The target was acyl carrier protein from Pseudomonadota.

Target sequence: MSTFMKSLVNRLSFAEKKQEPVEITEASIKLWLVQRMAKQLKIDPADVETDRSFDSYGLDSIVAVQVAGDLEKFLEQRLSPALLFEHRSIDELTRYLASELVTSEA

Starting nanobody, numbered sequentially along the chain: EVQLVESGGGVVQPGRSLRLSCAASGFTISDDNMHWVRQAPGKGLEWIGNIDDDGKKYYNPSLKSLVTISRDDSTNTLYLQMNSLRAEDTAIYYCARRDSDYHGELYWGKGTLVTVSS

A model of the two together, with the target as the first chain:
């Protein structure tokens, strides 16, 4: 791997670590969940099936609780630790959270 | 420093009940989200349930009828009551602490072994 390619990868990784606030919308919640699941499963985010249930991925129940905790940090809202048991796919969970948490500013 | 020490494990016959304790020091147990987690041999970690700083309890739906979480604030101790134990409940049982804010990480105890054997 050339020094030039290593530099490009580092700049892309650094750019991905952005500091700007993320607007909380249905789309940003879904994107966050896709990326979080891809990280957990060590697969490409494009391969994450958003209508597939969390247990069909073989997700340990403690990981589901950890994802709920990470989601609390992202949303800055207290969430049930049982959230991923109550809403069984990314699509179901996103729809629920969007209906509960996404508000339009006046 | 935070410490969590689980106790009450051991060998127990199927169908019996067992109560595990988690003695906490370095923090006030009622201020935080406290969890029980277990790991059976050759399996991943399984979340059992929690009790949060408001006293609300949540349980893994697959275990809800078999377990009860409680705490005693005067002794700073978390409890796990397990009933109708089965061989599949053989595991190392951990208590874990999460700070009540959104940024707290889980802090784990050392665990206590429960063996359910006829």
């Amino acid at each position: 791997m050339s020094t030039f390619m290593k530099s490009l990868v580092n700049r892309l990784s650094f750019a991905e670590k952005k500091q700007e606030p993320v607007e909380i919308t249905e789309a940003s919640i879904k994107l966050w969940l896709v990326q979080r699941m891809a990280k957990q499963l060590k697969i490409d985010p494009a391969d994450v099936e958003t209508d597939r249930s969390f247990d069909s991925y073989g997700l340990d129940s403690i990981v589901a609780v950890q994802v709920a905790g990470d989601l609390e940090k992202f949303l800055e809202q207290r969430l049930s630790p049982a959230l991923l048991f109550e809403h069984r796919s990314i699509d179901e969970l996103t729809r629920y959270l969007a209906s509960e948490l996404v508000t339009s500013e006046a | 420093e935070v410490q969590l020490v689980e106790s009450g494990g051991g060998v127990v016959q199927p169908g019996r009940s067992l109560r595990l304790s988690c003695a906490a020091s370095g923090f006030t147990i009622s201020d935080d989200n406290m969890h029980w987690v277990r790991q059976a041999p050759g399996k991943g970690l399984e979340w059992i349930g929690n009790i949060d700083d408001d006293g609300k309890k949540y349980y893994n739906p697959s275990l809800k009828s078999l377990v009860t979480i409680s705490r005693d604030d005067s002794t700073n101790t978390l409890y796990l009551q397990m009933n109708s134990l089965r061989a599949e409940d053989t595991a190392i049982y951990y208590c874990a602490r999460r700070d009540s804010d959104y940024h707290g990480e889980l802090y784990w105890g050392k665990g206590t072994l429960v063996t359910v054997s006829s």

All structures and binding outcomes described here came from computation, not from experiment.

The first candidate, G104E, appeared to have no effect on predicted binding. G104, in the binder's CDR3 loop, had no stable contact with the target, whereas the glutamate formed a salt bridge with target K73. Binder H35 also came to rest against target P81. These added contacts brought no net benefit, and the starting design remained the running best.

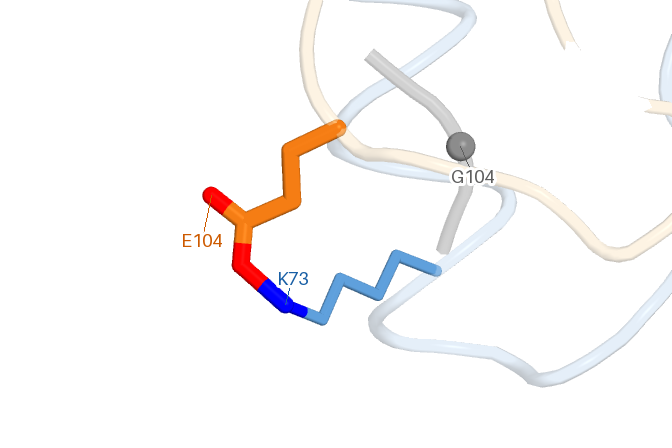
G104E beside target K73, with the old binder overlaid on the new pose (old side chain gray, new side chain orange, target residues blue). Each close-up shows one of several predicted models, with close polar atoms joined by dashes; only those that persist from model to model count as bonds in the text.

H103G, one position earlier in CDR3, was a predicted improvement on the running best. The histidine had only grazed target K73, while the glycine hydrogen-bonded through its backbone to target E72. Binder R98 gained a hydrogen bond to the backbone of target V65, the binder S100 backbone bonded to target R78, and binder L106 packed against V65. In exchange, binder D53 and D54 lost their salt bridges to R78, and binder Y58 left target P81. Removing the side chain probably let the loop settle closer to the target helix. H103G was carried forward.

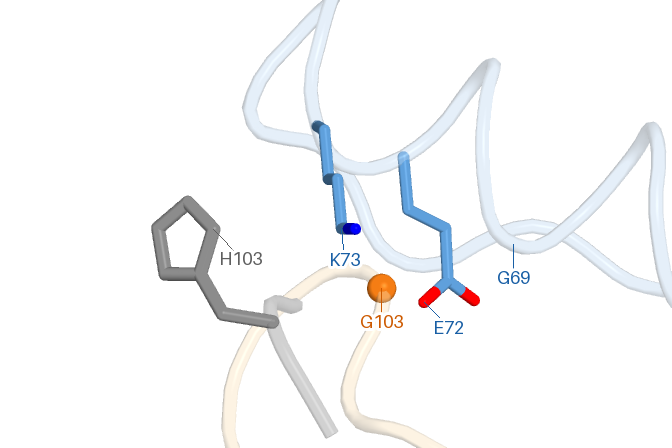
H103G with target G69, E72 and K73.

The R98L variant was predicted to bind the target less well. Leucine has no side-chain hydrogen-bond donor, and this CDR3 position's bond to the target V65 backbone gave way to a faint contact. The pose shifted: binder S100 lost its bond to target R78, and binder Y102 came off target E72 and E76. Renewed contacts of binder D54 with R78 and binder Y58 with target P81 evidently did not compensate, and R98 was retained.

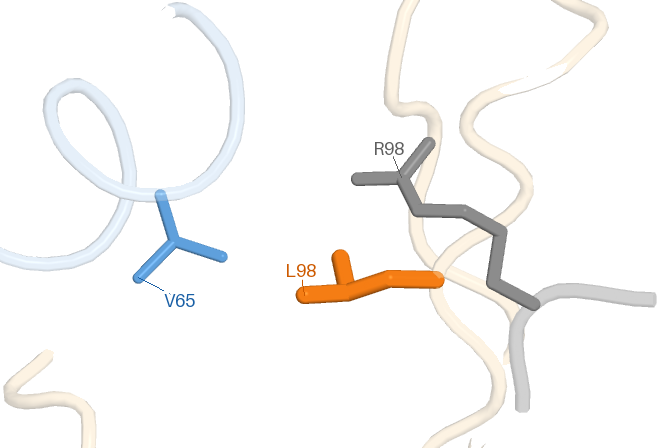
R98L beside target V65, with the old binder overlaid on the new pose.

G103E was a loss for computed binding. The glycine backbone had bonded to target E72, but the variant could not be placed reliably on the target, so its contacts were unknown. Added bulk and a negative charge near E72 were both plausible causes. The substitution was discarded.

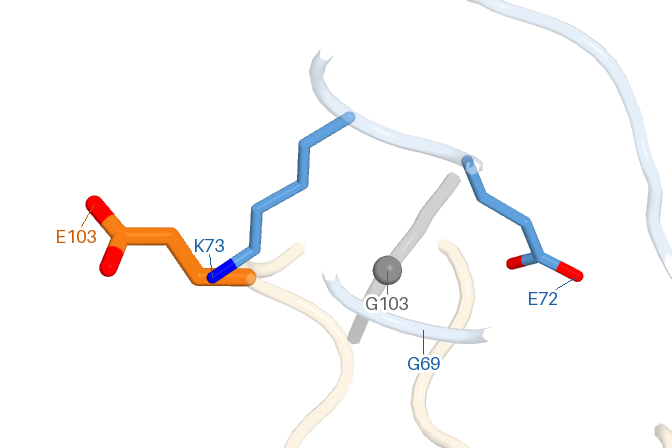
G103E with target G69, E72 and K73, the variant superimposed on the earlier design's pose.

In the modelling, N33I/L106F appeared to be neutral. Position 33, in CDR1, only brushed target R78 as either residue, while position 106, in CDR3, moved its packing from target V65 to I62. Binder D53 regained its salt bridge to R78 and binder Y58 its contact with target P81, but binder G103 lost its bond to target E72. Gains and losses may have cancelled, and the pair was not adopted.

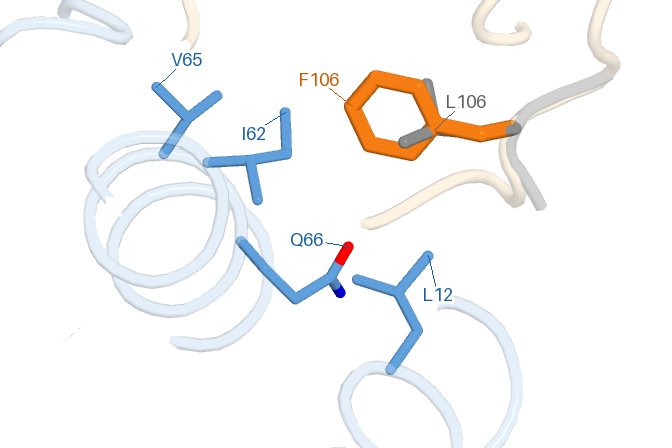
L106F with target L12, I62, V65 and Q66, the old binder overlaid on the new pose.

R98L/G103H appeared to impair predicted binding. The hydrogen bonds from these positions to target V65 and E72 both disappeared, leaving the leucine just touching target I62 and the histidine without a lasting partner. As with R98L alone, the pose shifted, binder S100 released target R78, and binder Y102 left target E72 and E76. The histidine's share of the loss was therefore unclear. The H103G design stayed the running best.

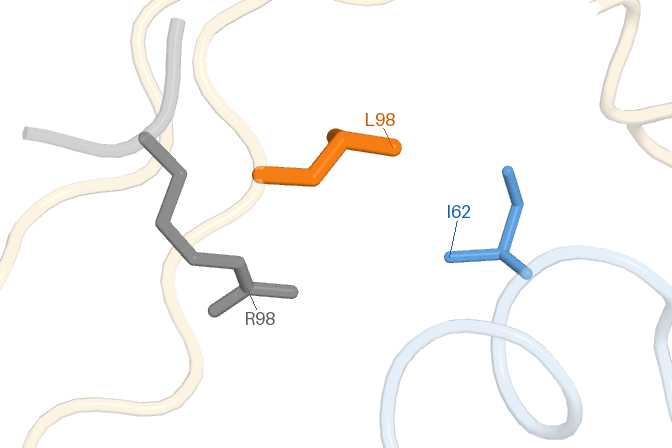
R98L beside target I62, with the old binder superimposed on the new pose.

L106F alone was computed to improve on the running best. Where leucine had packed against target V65, the larger aromatic ring lay against target I62 and Q66, probably covering this partly hydrophobic helix face better. Binder D53 recovered its salt bridge to target R78 and binder Y58 its packing with target P81, although binder S100 lost its bond to R78. The contrast with N33I/L106F suggested that N33I had masked a benefit. L106F was carried forward with H103G.

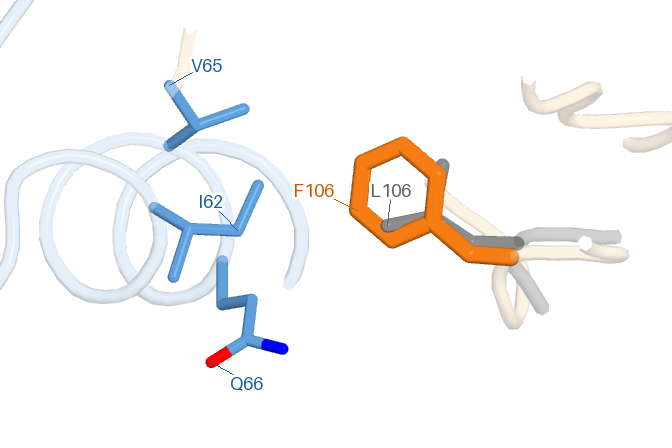
L106F with target I62, V65 and Q66.

The N33I/D54E variant was expected to bind more weakly. Position 33 made no persistent target contact before or after, and position 54, in CDR2, only skimmed target R78 with either acidic side chain. Binder Y102 lost its packing against target E76 and Q77, an effect that the contacts at the substituted sites did not explain. Neither substitution was kept.

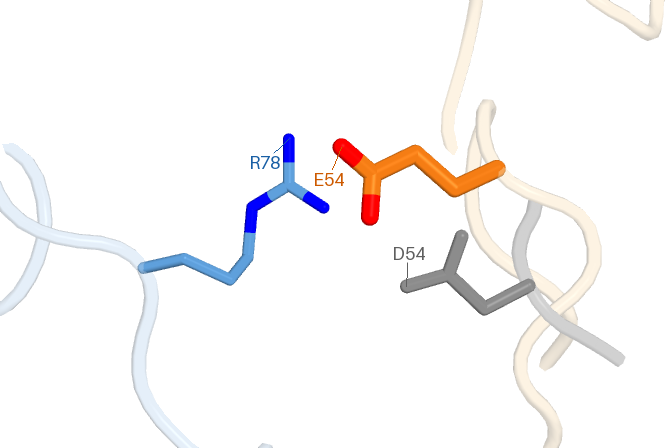
D54E beside target R78.

G103Y was a loss for predicted binding. The backbone hydrogen bond to target E72 was replaced by a glancing contact with target K73, and the neighbouring binder Y102 also came off E72. An uncharged residue had now fared poorly here along with glutamate, which pointed to limited room or a need for glycine's backbone flexibility. G103 was retained.

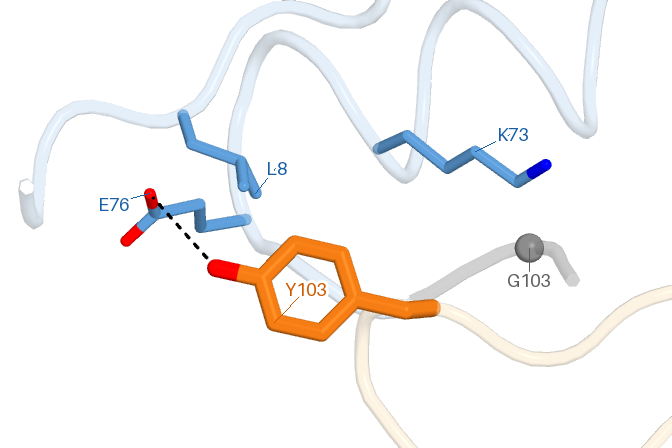
G103Y with target L8, K73 and E76, the old binder overlaid on the new pose.

By computation, Y102W appeared to be neutral. This CDR3 tyrosine had packed against target E72, E76 and Q77, where the helix gives way to a loop, and had hydrogen-bonded to the E76 backbone. Tryptophan kept only the packing with E76. Its broader ring may have made up the difference, although the contacts did not show how. The running best was unchanged.

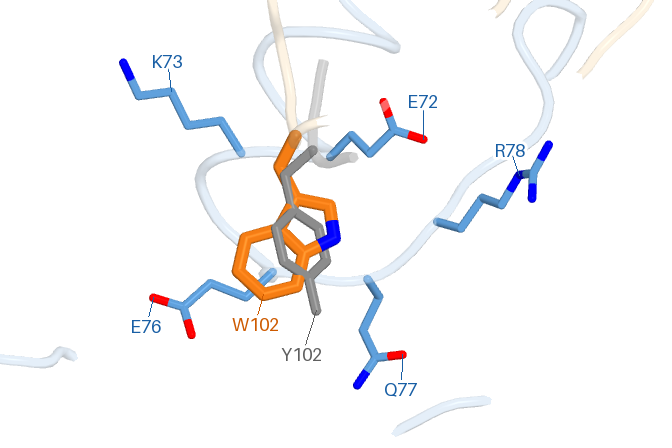
Y102W with target E72, K73, E76, Q77 and R78.

R98K appeared to weaken modelled binding. In the running best, the arginine lay lightly against target V65, Q66 and G69, whereas lysine grazed only G69. Binder N50 gained packing with target P81. Because the positive charge was preserved, the result suggested that arginine's reach or its flat guanidinium group also mattered. The lysine was not adopted.

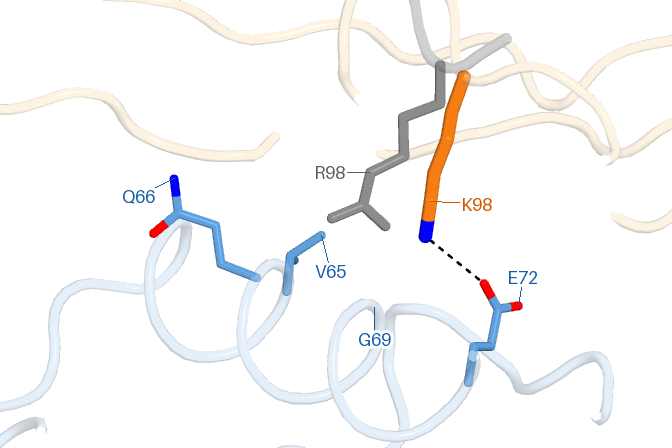
R98K with target V65, Q66, G69 and E72.

R98E was a predicted regression from the running best. Glutamate likewise kept only a slight contact with target G69, and binder Y102 lost its packing against target E72, E76 and Q77. A negative charge facing this acidic stretch of the target may have displaced the loop. Arginine was again retained.

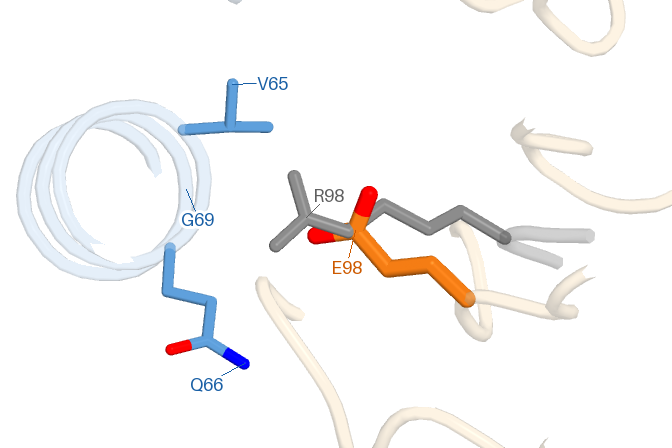
R98E with target V65, Q66 and G69.

The Y102F variant was predicted to bind about as well as the running best. Phenylalanine preserved the packing against target E72, E76 and Q77 but lacked the hydrogen bond to the E76 backbone. Together with Y102W, this implied that an aromatic ring mattered more than the hydroxyl group. Tyrosine stayed in place.

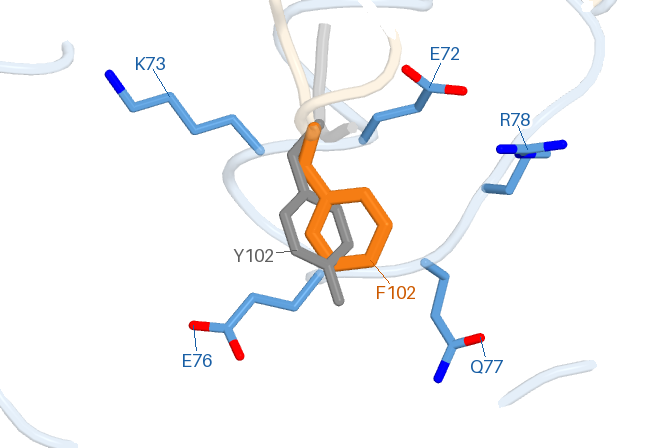
Y102F with target E72, K73, E76, Q77 and R78, the old binder overlaid on the new pose.

D32Y/D99T was a gain for computed binding. Neither position 32 in CDR1 nor position 99 in CDR3 held a stable target contact before or after, so direct contacts did not explain the result. Removing two negative charges may have eased the approach to an acidic surface or altered the shape of the loops, but the contributions of the two substitutions could not be separated. Both were carried forward.

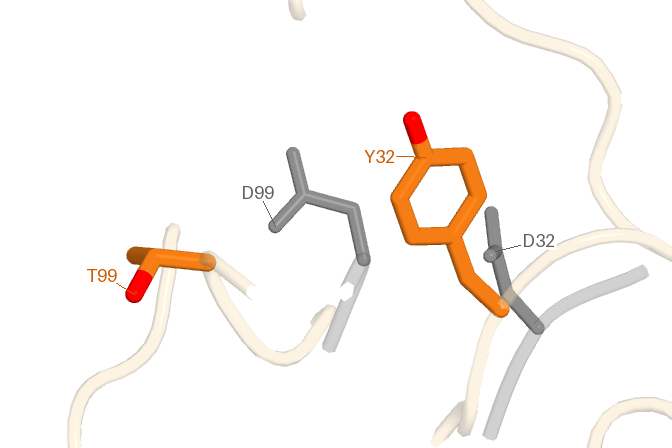
D32Y/D99T, with no target residue near enough to be drawn.

In the predictions, R98Q appeared to compromise binding. In the new running best, the arginine formed a salt bridge with target E72. Glutamine, shorter and uncharged, only brushed target G69 and E72, and binder Y58 lost its packing with target A82. The missing charge pair was the likely cause, and the substitution was dropped.

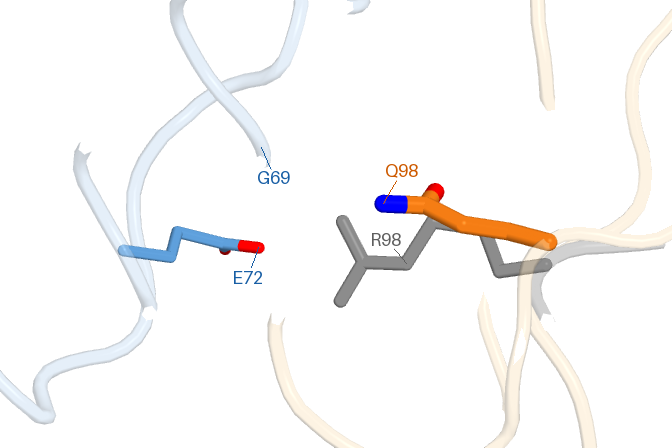
R98Q with target G69 and E72.

R98H appeared to impair predicted binding severely. The salt bridge to target E72 vanished, and histidine found no lasting contact in its place. Its short, mostly neutral side chain probably supplied neither the reach nor the charge of arginine. The running best was unchanged.

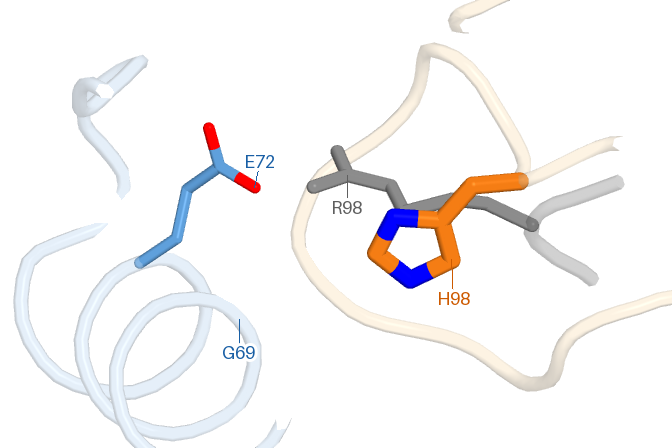
R98H with target G69 and E72.

G103H, a return to the starting residue, was a large computed regression from the running best. The glycine had by now formed a backbone-to-backbone hydrogen bond with target G69, whereas histidine made only marginal contact with target D70 and K73. Such a bond requires the two main chains to approach closely, which a side chain here probably hindered. Glycine was kept.

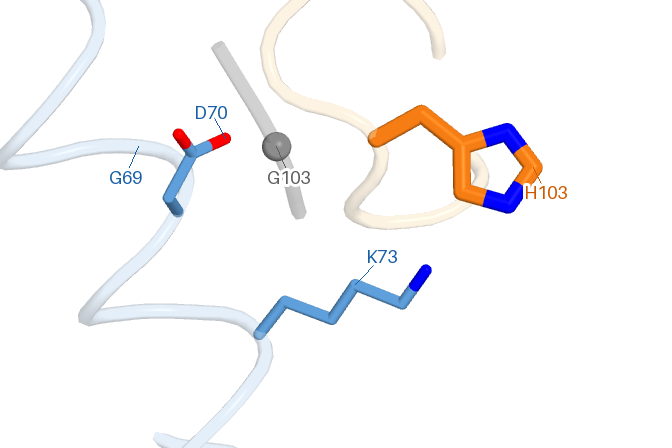
G103H with target G69, D70 and K73.

The Y58F/G104E variant was predicted to bind less well. In CDR2, phenylalanine kept the packing against target S80 and P81 but lost target A82. At position 104, a backbone hydrogen bond to target D70 gave way to packing against target Q66 and D70, bringing two negative charges together. Repulsion was plausible, and would fit G104E having been neutral in the starting design, where it paired with target K73. However, neither substitution was isolated in this background. The pair was discarded.

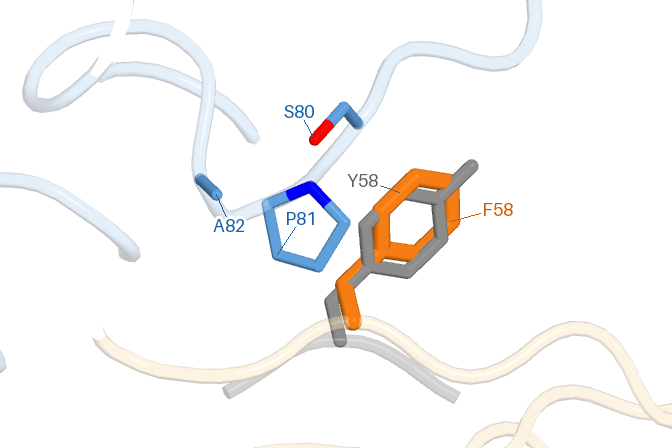
Y58F with target S80, P81 and A82.

The best design overall carried D32Y/D99T/H103G/L106F. It was predicted to bind far better than the starting nanobody, with moderate confidence in the modelled interface.

Final sequence: EVQLVESGGGVVQPGRSLRLSCAASGFTISDYNMHWVRQAPGKGLEWIGNIDDDGKKYYNPSLKSLVTISRDDSTNTLYLQMNSLRAEDTAIYYCARRTSDYGGEFYWGKGTLVTVSS

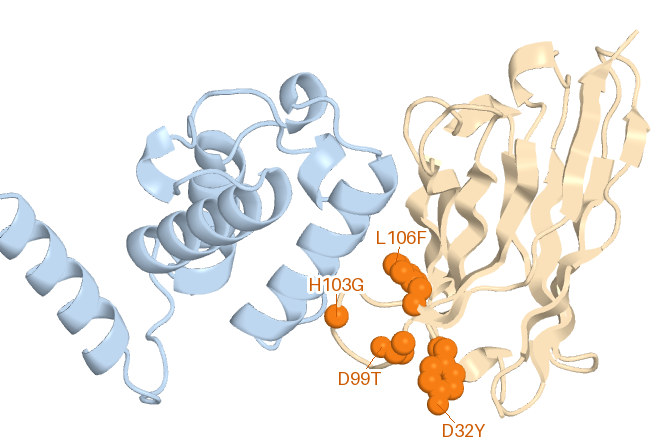
The whole final complex, with the target in pale blue, the binder in pale orange and the side chains that differ from the start as orange spheres.

Taken together, the predictions favored a binder that covered the target's hydrophobic patch and laid CDR3 closely along the adjoining acidic surface. Binder V37, L45, W47, F106 and W108 gathered around target I62, with phenylalanine preferred to leucine at 106. Binder W47, Y58 and P61 between them covered target V65, S80, P81, A82 and F85. The binder's L45 and W47 backbones bonded to target D60 and S61, and binder D53 paired with target R78. The framework positions and D53 were never varied, so their roles rested on modelled contacts alone.

Within CDR3, the predictions favored arginine at 98 to reach target E72, an aromatic ring at 102 against target E76 and its neighbours, and glycine at 103 for backbone contact with target G69. Glycine at 104 added a backbone bond to target D70, and replacing the binder's aspartates at 32 and 99 together helped without direct contact. The predictions disfavored every tested replacement of R98, even lysine, and every side chain tried at 103. Less directly, they argued against isoleucine at 33 and against an acidic residue at 104 when it faced target D70.